Student: The target is the Bacteroidota RNA polymerase subunit sigma-70, or a domain of it: MHSKKKFIQYIKENEGIIYKTSRIYSNNTEDQKDVYQEIVYQLWKSYPSFKSNSKISTWMYRVALNTAISYLKKEKRKGTRVSIDNFLLNKIDQVDAVMEERITLLYAHIKKLSIVEKGIILLHLEGKNYDEIAAITGFTNTNIGTRLGRIKQKLKSQIKK

The starting binder is an 86-residue minibinder: QKISKKKFDKKLKKLQNDFEEFEKTGGDSENSASKLLYLFLEVDDLLDEVEKKKKDDDDDSDDIISRLEALKQRAKRLLRSFFGHQ

Folding the sequences together gives this model.
């Protein structure tokens, strides 16, 4: 059933997917809000086509990642990124500043990864197995295993003291 | 393969000690979330290595896997508090 009420329920139950994806694929709070809203829009737009032959979370991750990657590619165009200034960054300090600082340091390591690597590690940290990650990303199970091995070594190297 | 079991037990004990030290020195430091991610990745890598080398009827490997899975779940639960959740 594709009711608006059911859609809103899915969004509320899976807000973590949207938040984390928007955080990883954005450079500041204003970009994150834009990515977040774009993900919600794309989910709504594709909701009538959603088939219950897959988990709701698999579909949501696929839409969220595709949307966020597309948004980030547009943001790499010169001008758009440069126009976001320190004034907008100051608004970030208004929300749970202590927790936000710790979260920011964590996400900073993930943000150094490539566009594809960001998505793979996000899904792994969310508890998706190799088959689920493969289904979401379009890579093979074996390829995901190889990529994760390298991603984990990169992150450990970045974090060590 | 017995030498591999000793090596895995040693690594597992080190990871358990690292988790205890993390919990004693606090999750309140600026780098605490990154340290926890590092520990999670270490546990995850060791679990992968043990599972790749597991033979059927290898009770020693099953014990190590069970203990690593418990540690991984503990790390994941702690990480969840840092990722934010609504």
């Amino acid at each position: 059933m594709h009711s608006k009420k059911k859609f809103i329920q899915y969004i509320k139950e899976n807000e973590g997917i949207i938040y984390k994806t928007s955080r990883i694929y954005s450079n500041n709070t204003e970009d994150q809000k834009d990515v977040y809203q774009e993900i919600v829009y794309q989910l709504w737009k594709s909701y009538p086509s959603f088939k219950s032959n897959s988990k709701i979370s698999t579909w949501m991750y696929r839409v969220a990642l595709n949307t966020a990657i597309s948004y980030l590619k547009k943001e790499k165009r010169k001008g758009t990124r440069v126009s976001i200034d320190n004034f907008l960054l100051n608004k970030i300090d208004q929300v749970d500043a202590v927790m936000e600082e710790r979260i920011t340091l964590l996400y900073a390591h993930i943000k150094k990864l490539s566009i594809v690597e960001k998505g793979i590690i996000l899904l792994h940290l969310e508890g998706k197995n190799y088959d689920e990650i493969a289904a979401i990303t379009g890579f093979t199970n074996t390829n995901i295993g190889t990529r994760l091995g390298r991603i984990k070594q990169k992150l450990k190297s970045q974090i060590k003291k | 393969q017995k030498i591999s079991k000793k090596k895995f037990d040693k690594k597992l004990k080190k990871l358990q000690n690292d988790f205890e030290e993390f919990e004693k020195t606090g999750g309140d430091s600026e780098n605490s979330a990154s340290k926890l991610l590092y520990l999670f990745l270490e546990v995850d890598d060791l679990l992968d290595e043990v599972e790749k080398k597991k033979k059927d009827d290898d009770d020693d490997s099953d014990d190590i896997i069970s203990r690593l899975e418990a540690l991984k779940q503990r790390a994941k639960r702690l990480l969840r508090s840092f990722f934010g959740h609504q």

Where do they meet?

Tutor: Every structure and binding outcome here is a computed prediction, not a measurement. The site is mostly helical, with hydrophobic L106, L125, L155 and I159 alongside basic R102, K152 and K156. The binder's second helix presents L37, Y38, F40, L41 and several acidic residues, and its third helix adds F82 and F83.

Student: Binder D45 forms salt bridges with target K152 and K156 and a hydrogen bond to Q153. Does D45→M disrupt association?

Tutor: No, predicted association is essentially unaffected. Methionine lies against target K152 and Q153, and binder Y38 reaches target K161. Nonpolar contact may offset the lost charge pairing. The edit is not kept.

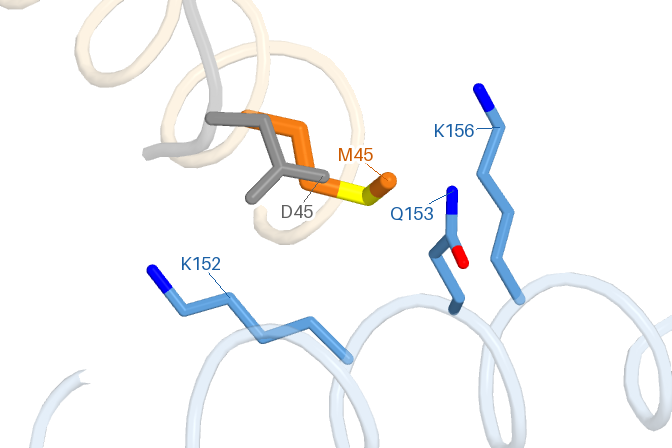
D45→M beside target K152, Q153 and K156, with the old side chain gray, the new one orange and target residues blue. Dashes in these pictures mark polar contacts in a single prediction; some don't hold up in repeat predictions, and the text doesn't count them.

Student: Binder G27, in a loop, only grazes target R102. Is G27→F a gain-of-affinity substitution?

Tutor: No, predicted affinity is about the same. The ring rests on R102 and the backbone hydrogen-bonds to it, but contacts from a flexible loop may be worth little. Glycine stays.

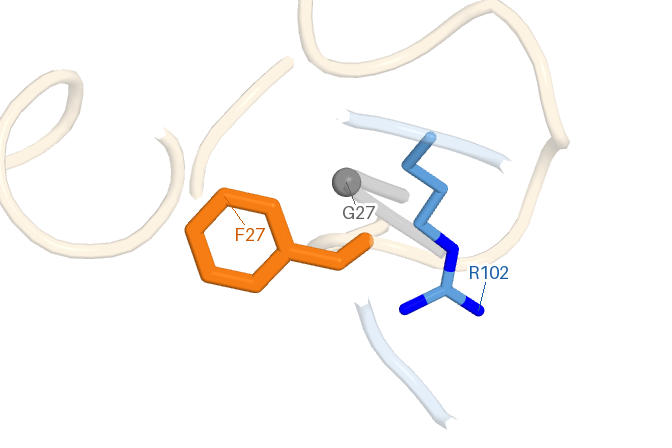
G27→F beside target R102.

Student: Binder S29 brushes target R102, E42 pairs with K156, F82 contacts M99 and R102, and Q86 has no steady partner. How does binding shift, if at all, with S29→I, E42→K, F82→Y and Q86→K?

Tutor: Predicted binding shifts downward, so the mutant is dropped. I29 meets target V98 and Y82 keeps the same neighbours, but K42 loses the salt bridge. Binder A33 and L37 also lose contact with target L106 and L125, respectively. Weaker hydrophobic packing could contribute, though no single edit can be blamed.

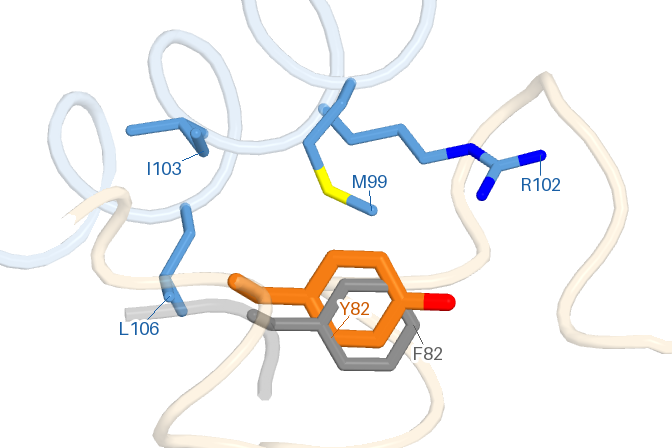
F82→Y with target M99, R102, I103 and L106.

Student: Binder D45 and D48 both pair with target K152, G84 skims K20 and I103, and K35 has no lasting contact. Do K35→F, D45→Q, D48→K and G84→D together disrupt association?

Tutor: Yes, predicted association is severely disrupted, and the mutant is discarded. The binder has no reliable placement, so new contacts cannot be read. Removing both acids while putting a lysine near target K152 plausibly creates repulsion, but the other edits may matter too.

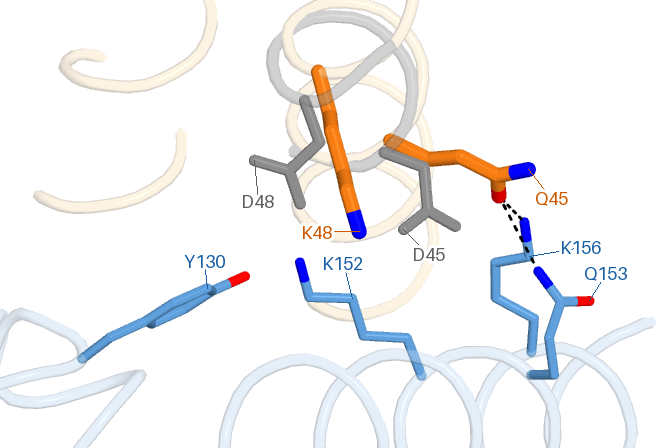
D45→Q and D48→K with target Y130, K152, Q153 and K156.

Student: Binder K76, on the third helix, lightly touches target L125 and G127. Does K76→L gain affinity?

Tutor: Yes, predicted affinity improves. Leucine settles against target L125, whose hydrophobic surface probably suits it better than a charged neighbour. This becomes the best design so far.

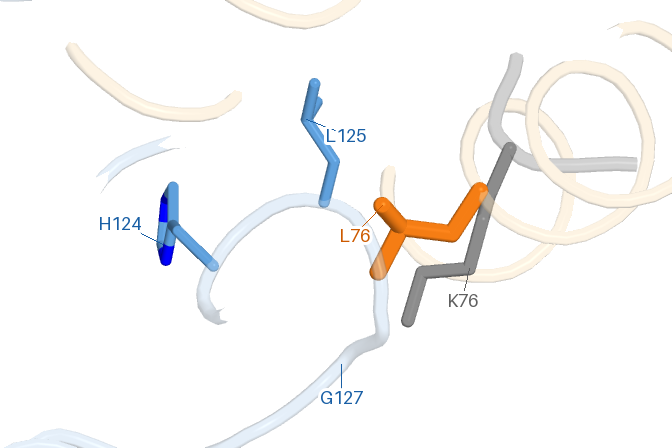
K76→L near target H124, L125 and G127.

Student: Binder H85, in the tail, has no steady partner. Can you tell me how binding shifts with H85→K?

Tutor: In the prediction, it hardly shifts. Lysine reaches target E15, but that peripheral contact seems to add little, and the edit is set aside.

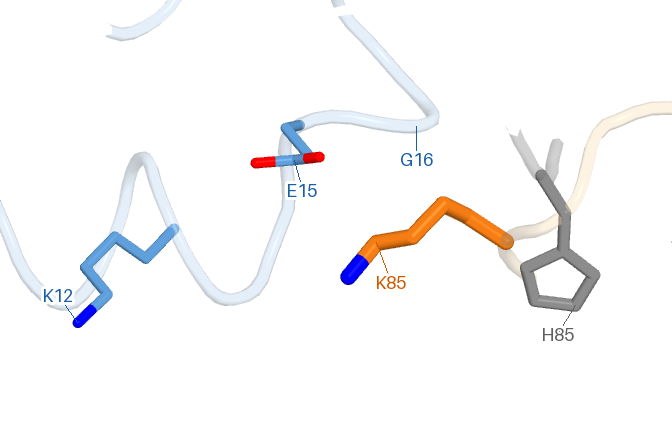
H85→K near target K12, E15 and G16.

Student: Binder F83 nestles among target K20, L106, Y107, I110 and L125. Does F83→M disrupt association?

Tutor: No, modelled association is much the same. Methionine loses I110, keeps the rest and adds a backbone hydrogen bond to Y107. A flexible hydrophobic chain can apparently replace the ring. The best design so far is unchanged.

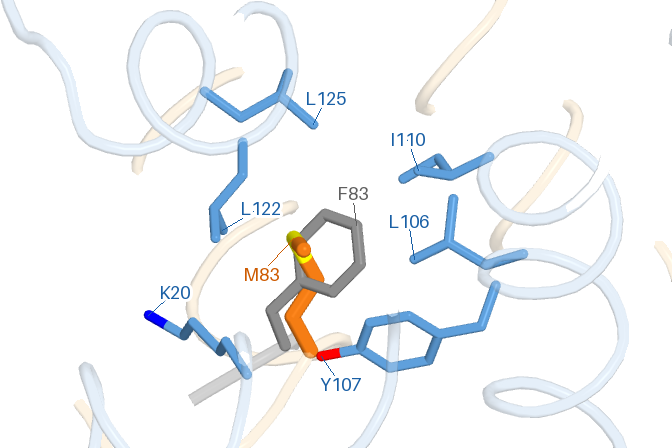
F83→M among target K20, L106, Y107, I110 and L125.

Student: Suppose F83→M and H85→K are combined with K5→E and D48→V. Binder K5 has no steady target contact, while D48 pairs with target K152. Is that a gain in affinity?

Tutor: Yes, computed affinity improves, and all four edits join the best design so far. M83 sits as it did alone, K85 skims target G16, Y19, K20 and K91, V48 grazes Y130 and K152, and E5 stays clear. Binder S34 gains a hydrogen bond to the backbone of target L106. Since F83→M and H85→K were each neutral, the gain could come from the other edits or the combination. The contacts don't settle it.

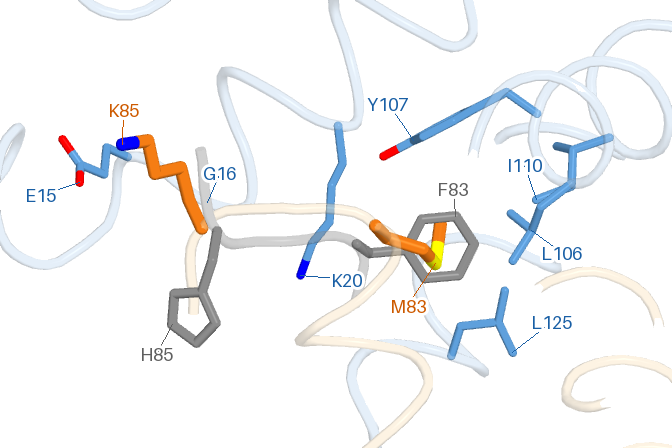
F83→M and H85→K with target E15, G16, K20, L106, Y107 and L125.

Student: Binder A33 rests against target L106. Which way, if any, does binding move with A33→S?

Tutor: Predicted binding stays about level. Serine hydrogen-bonds to the backbone of target R102, and binder S34 switches from target L106 to H109, while binder L37 loses target L125. Gains and losses appear to cancel, and alanine stays.

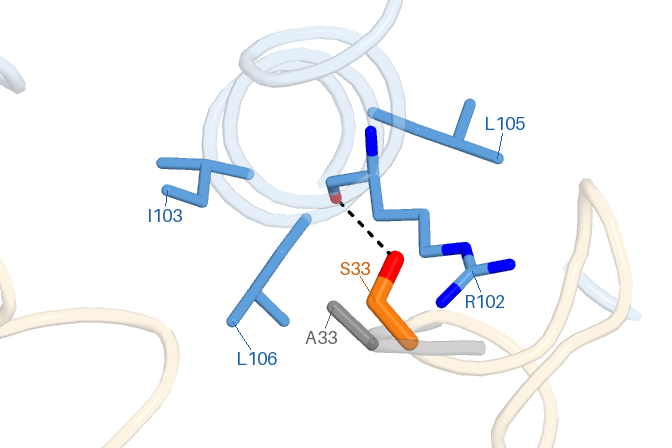
A33→S beside target R102, I103, L105 and L106.

Student: Binder K72 just brushes target H124. Does K72→R disrupt association?

Tutor: No, association is predicted to be unaffected. Arginine keeps the charge and the same marginal contact, which probably explains it. The edit is not adopted.

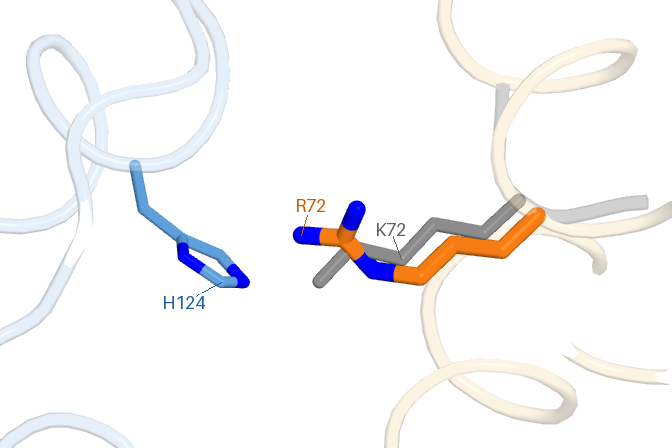
K72→R near target H124.

Student: Binder K2 and I3 have no steady partners, E30 grazes target R102 and L105, and K85 skims the patch around Y19. Do K2→F, I3→M, E30→K and K85→F gain affinity?

Tutor: No, expected affinity is about unchanged. F2 and M3 remain unengaged, K30 meets target E101 and L105, and F85 covers E15, G16, Y19 and V95. Binder M83 loses target L106, so added contact at the rim may be offset nearer the centre. None is kept.

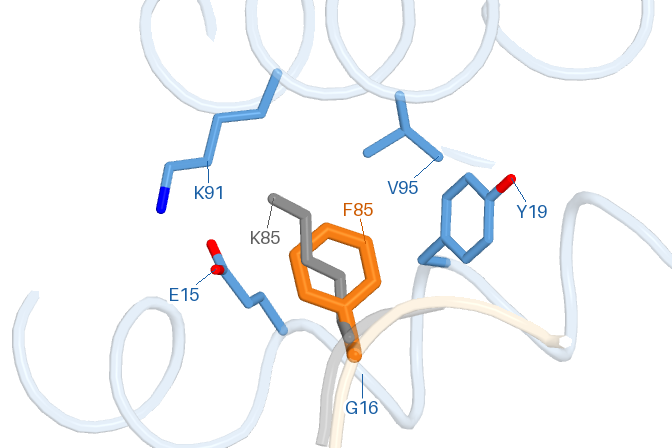
K85→F with target E15, G16, Y19, K91 and V95.

Student: Binder D28 began paired with target R102 but has no steady contact in the best design so far. How does binding shift with D28→K?

Tutor: It doesn't shift appreciably in the model. Lysine only skims R102, so this loop probably has room to avoid repulsion. Aspartate stays.

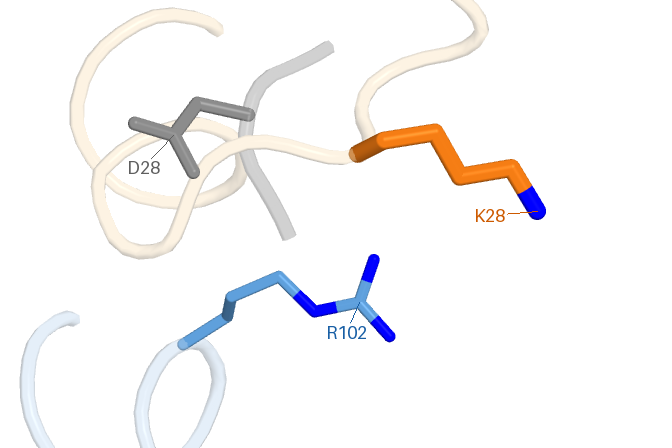
D28→K near target R102.

Student: Binder A33 contacts target L106, E42 pairs with K156, R80 hydrogen-bonds to the L125 and E126 backbone, and M83 lies among K20, L106, Y107 and L125. Do A33→I, E42→K, R80→H and M83→I disrupt association?

Tutor: No, predicted association holds about steady. I33 touches target L105 and L106, I83 contacts I103 and L106, H80 keeps the bond to L125, and K42 loses its salt bridge. That bridge thus looks dispensable here, perhaps because other edits compensate. The mutant is not carried forward.

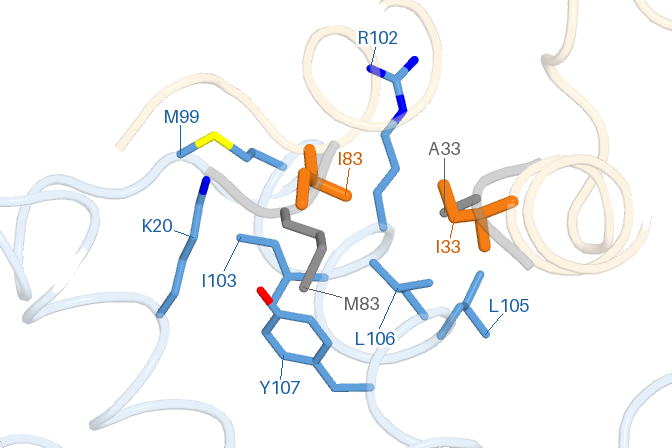
M83→I and A33→I with target K20, I103, L105, L106 and Y107.

Student: Binder L76 sits against target L125. Is L76→W a gain-of-affinity substitution?

Tutor: No, predicted affinity barely changes. Tryptophan hydrogen-bonds to the backbone of target L125 and lies over G127, while binder F40 loses target H124. The position seems to accept either uncharged, hydrophobic side chain, with no reward for bulk. Leucine stays.

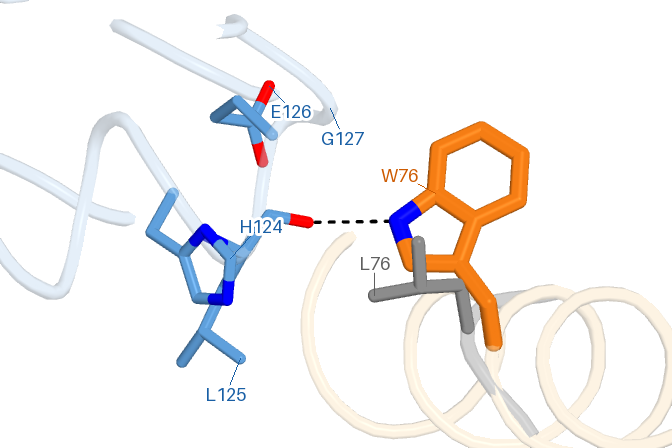
L76→W near target H124, L125, E126 and G127.

Student: Binder L41 fits against target K152, L155 and K156. How does binding shift, if at all, with L41→Y?

Tutor: Predicted binding shifts sharply downward, and the edit is rejected. Tyrosine additionally reaches target I121, H124 and L125 and hydrogen-bonds to H124, but binder D44 loses its own bond to H124 and its packing against K152. The larger, polar-tipped ring probably crowds a space that suits leucine. More contacts need not mean a better fit.

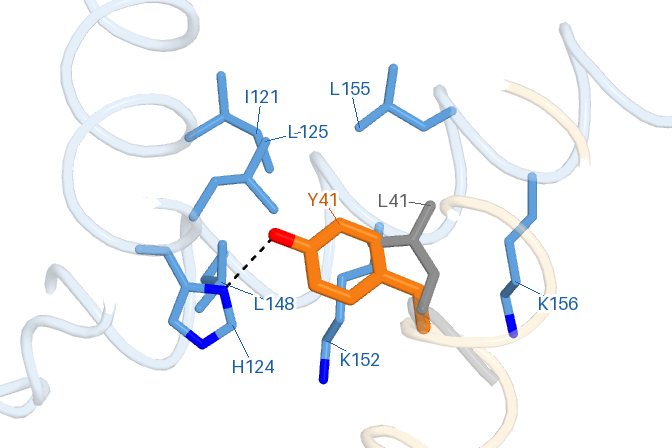
L41→Y among target I121, H124, L125, K152, L155 and K156.

Student: Which design is best overall?

Tutor: The one carrying K5→E, D48→V, K76→L, F83→M and H85→K, predicted to bind far better than the start, with a confidently modelled interface: QKISEKKFDKKLKKLQNDFEEFEKTGGDSENSASKLLYLFLEVDDLLVEVEKKKKDDDDDSDDIISRLEALKQRALRLLRSFMGKQ

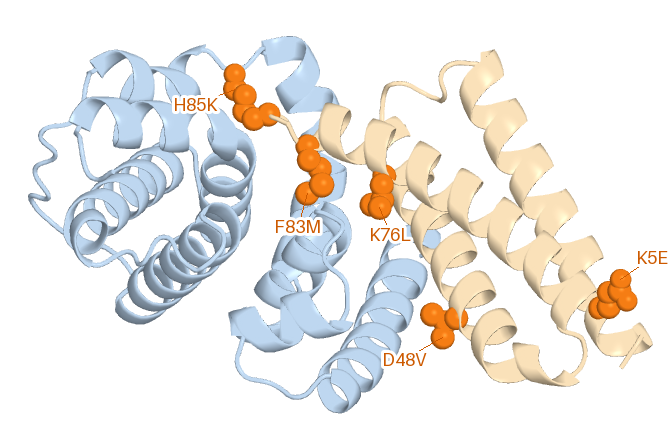
The final complex, with the target pale blue, the binder pale orange and side chains that differ from the start as orange spheres.

Student: What does this target want from a binder?

Tutor: The predictions favor a hydrophobic face formed by binder L37, Y38, F40 and L41 across target L125, L155, I159 and the lysine side chains nearby. They favor leucine at binder 41, an uncharged hydrophobic residue at 76 against target L125, and methionine or phenylalanine at 83 near target L106 and Y107. Binder S34, D44 and R80 supply hydrogen bonds, and E42, D44 and D45 complement target K152 and K156, although individual salt bridges can be spared.

They argue against tyrosine at binder 41 and, more tentatively, against replacing both acids at 45 and 48 while adding positive charge there. Extra contacts from the binder's loop or tail bring little predicted benefit on their own.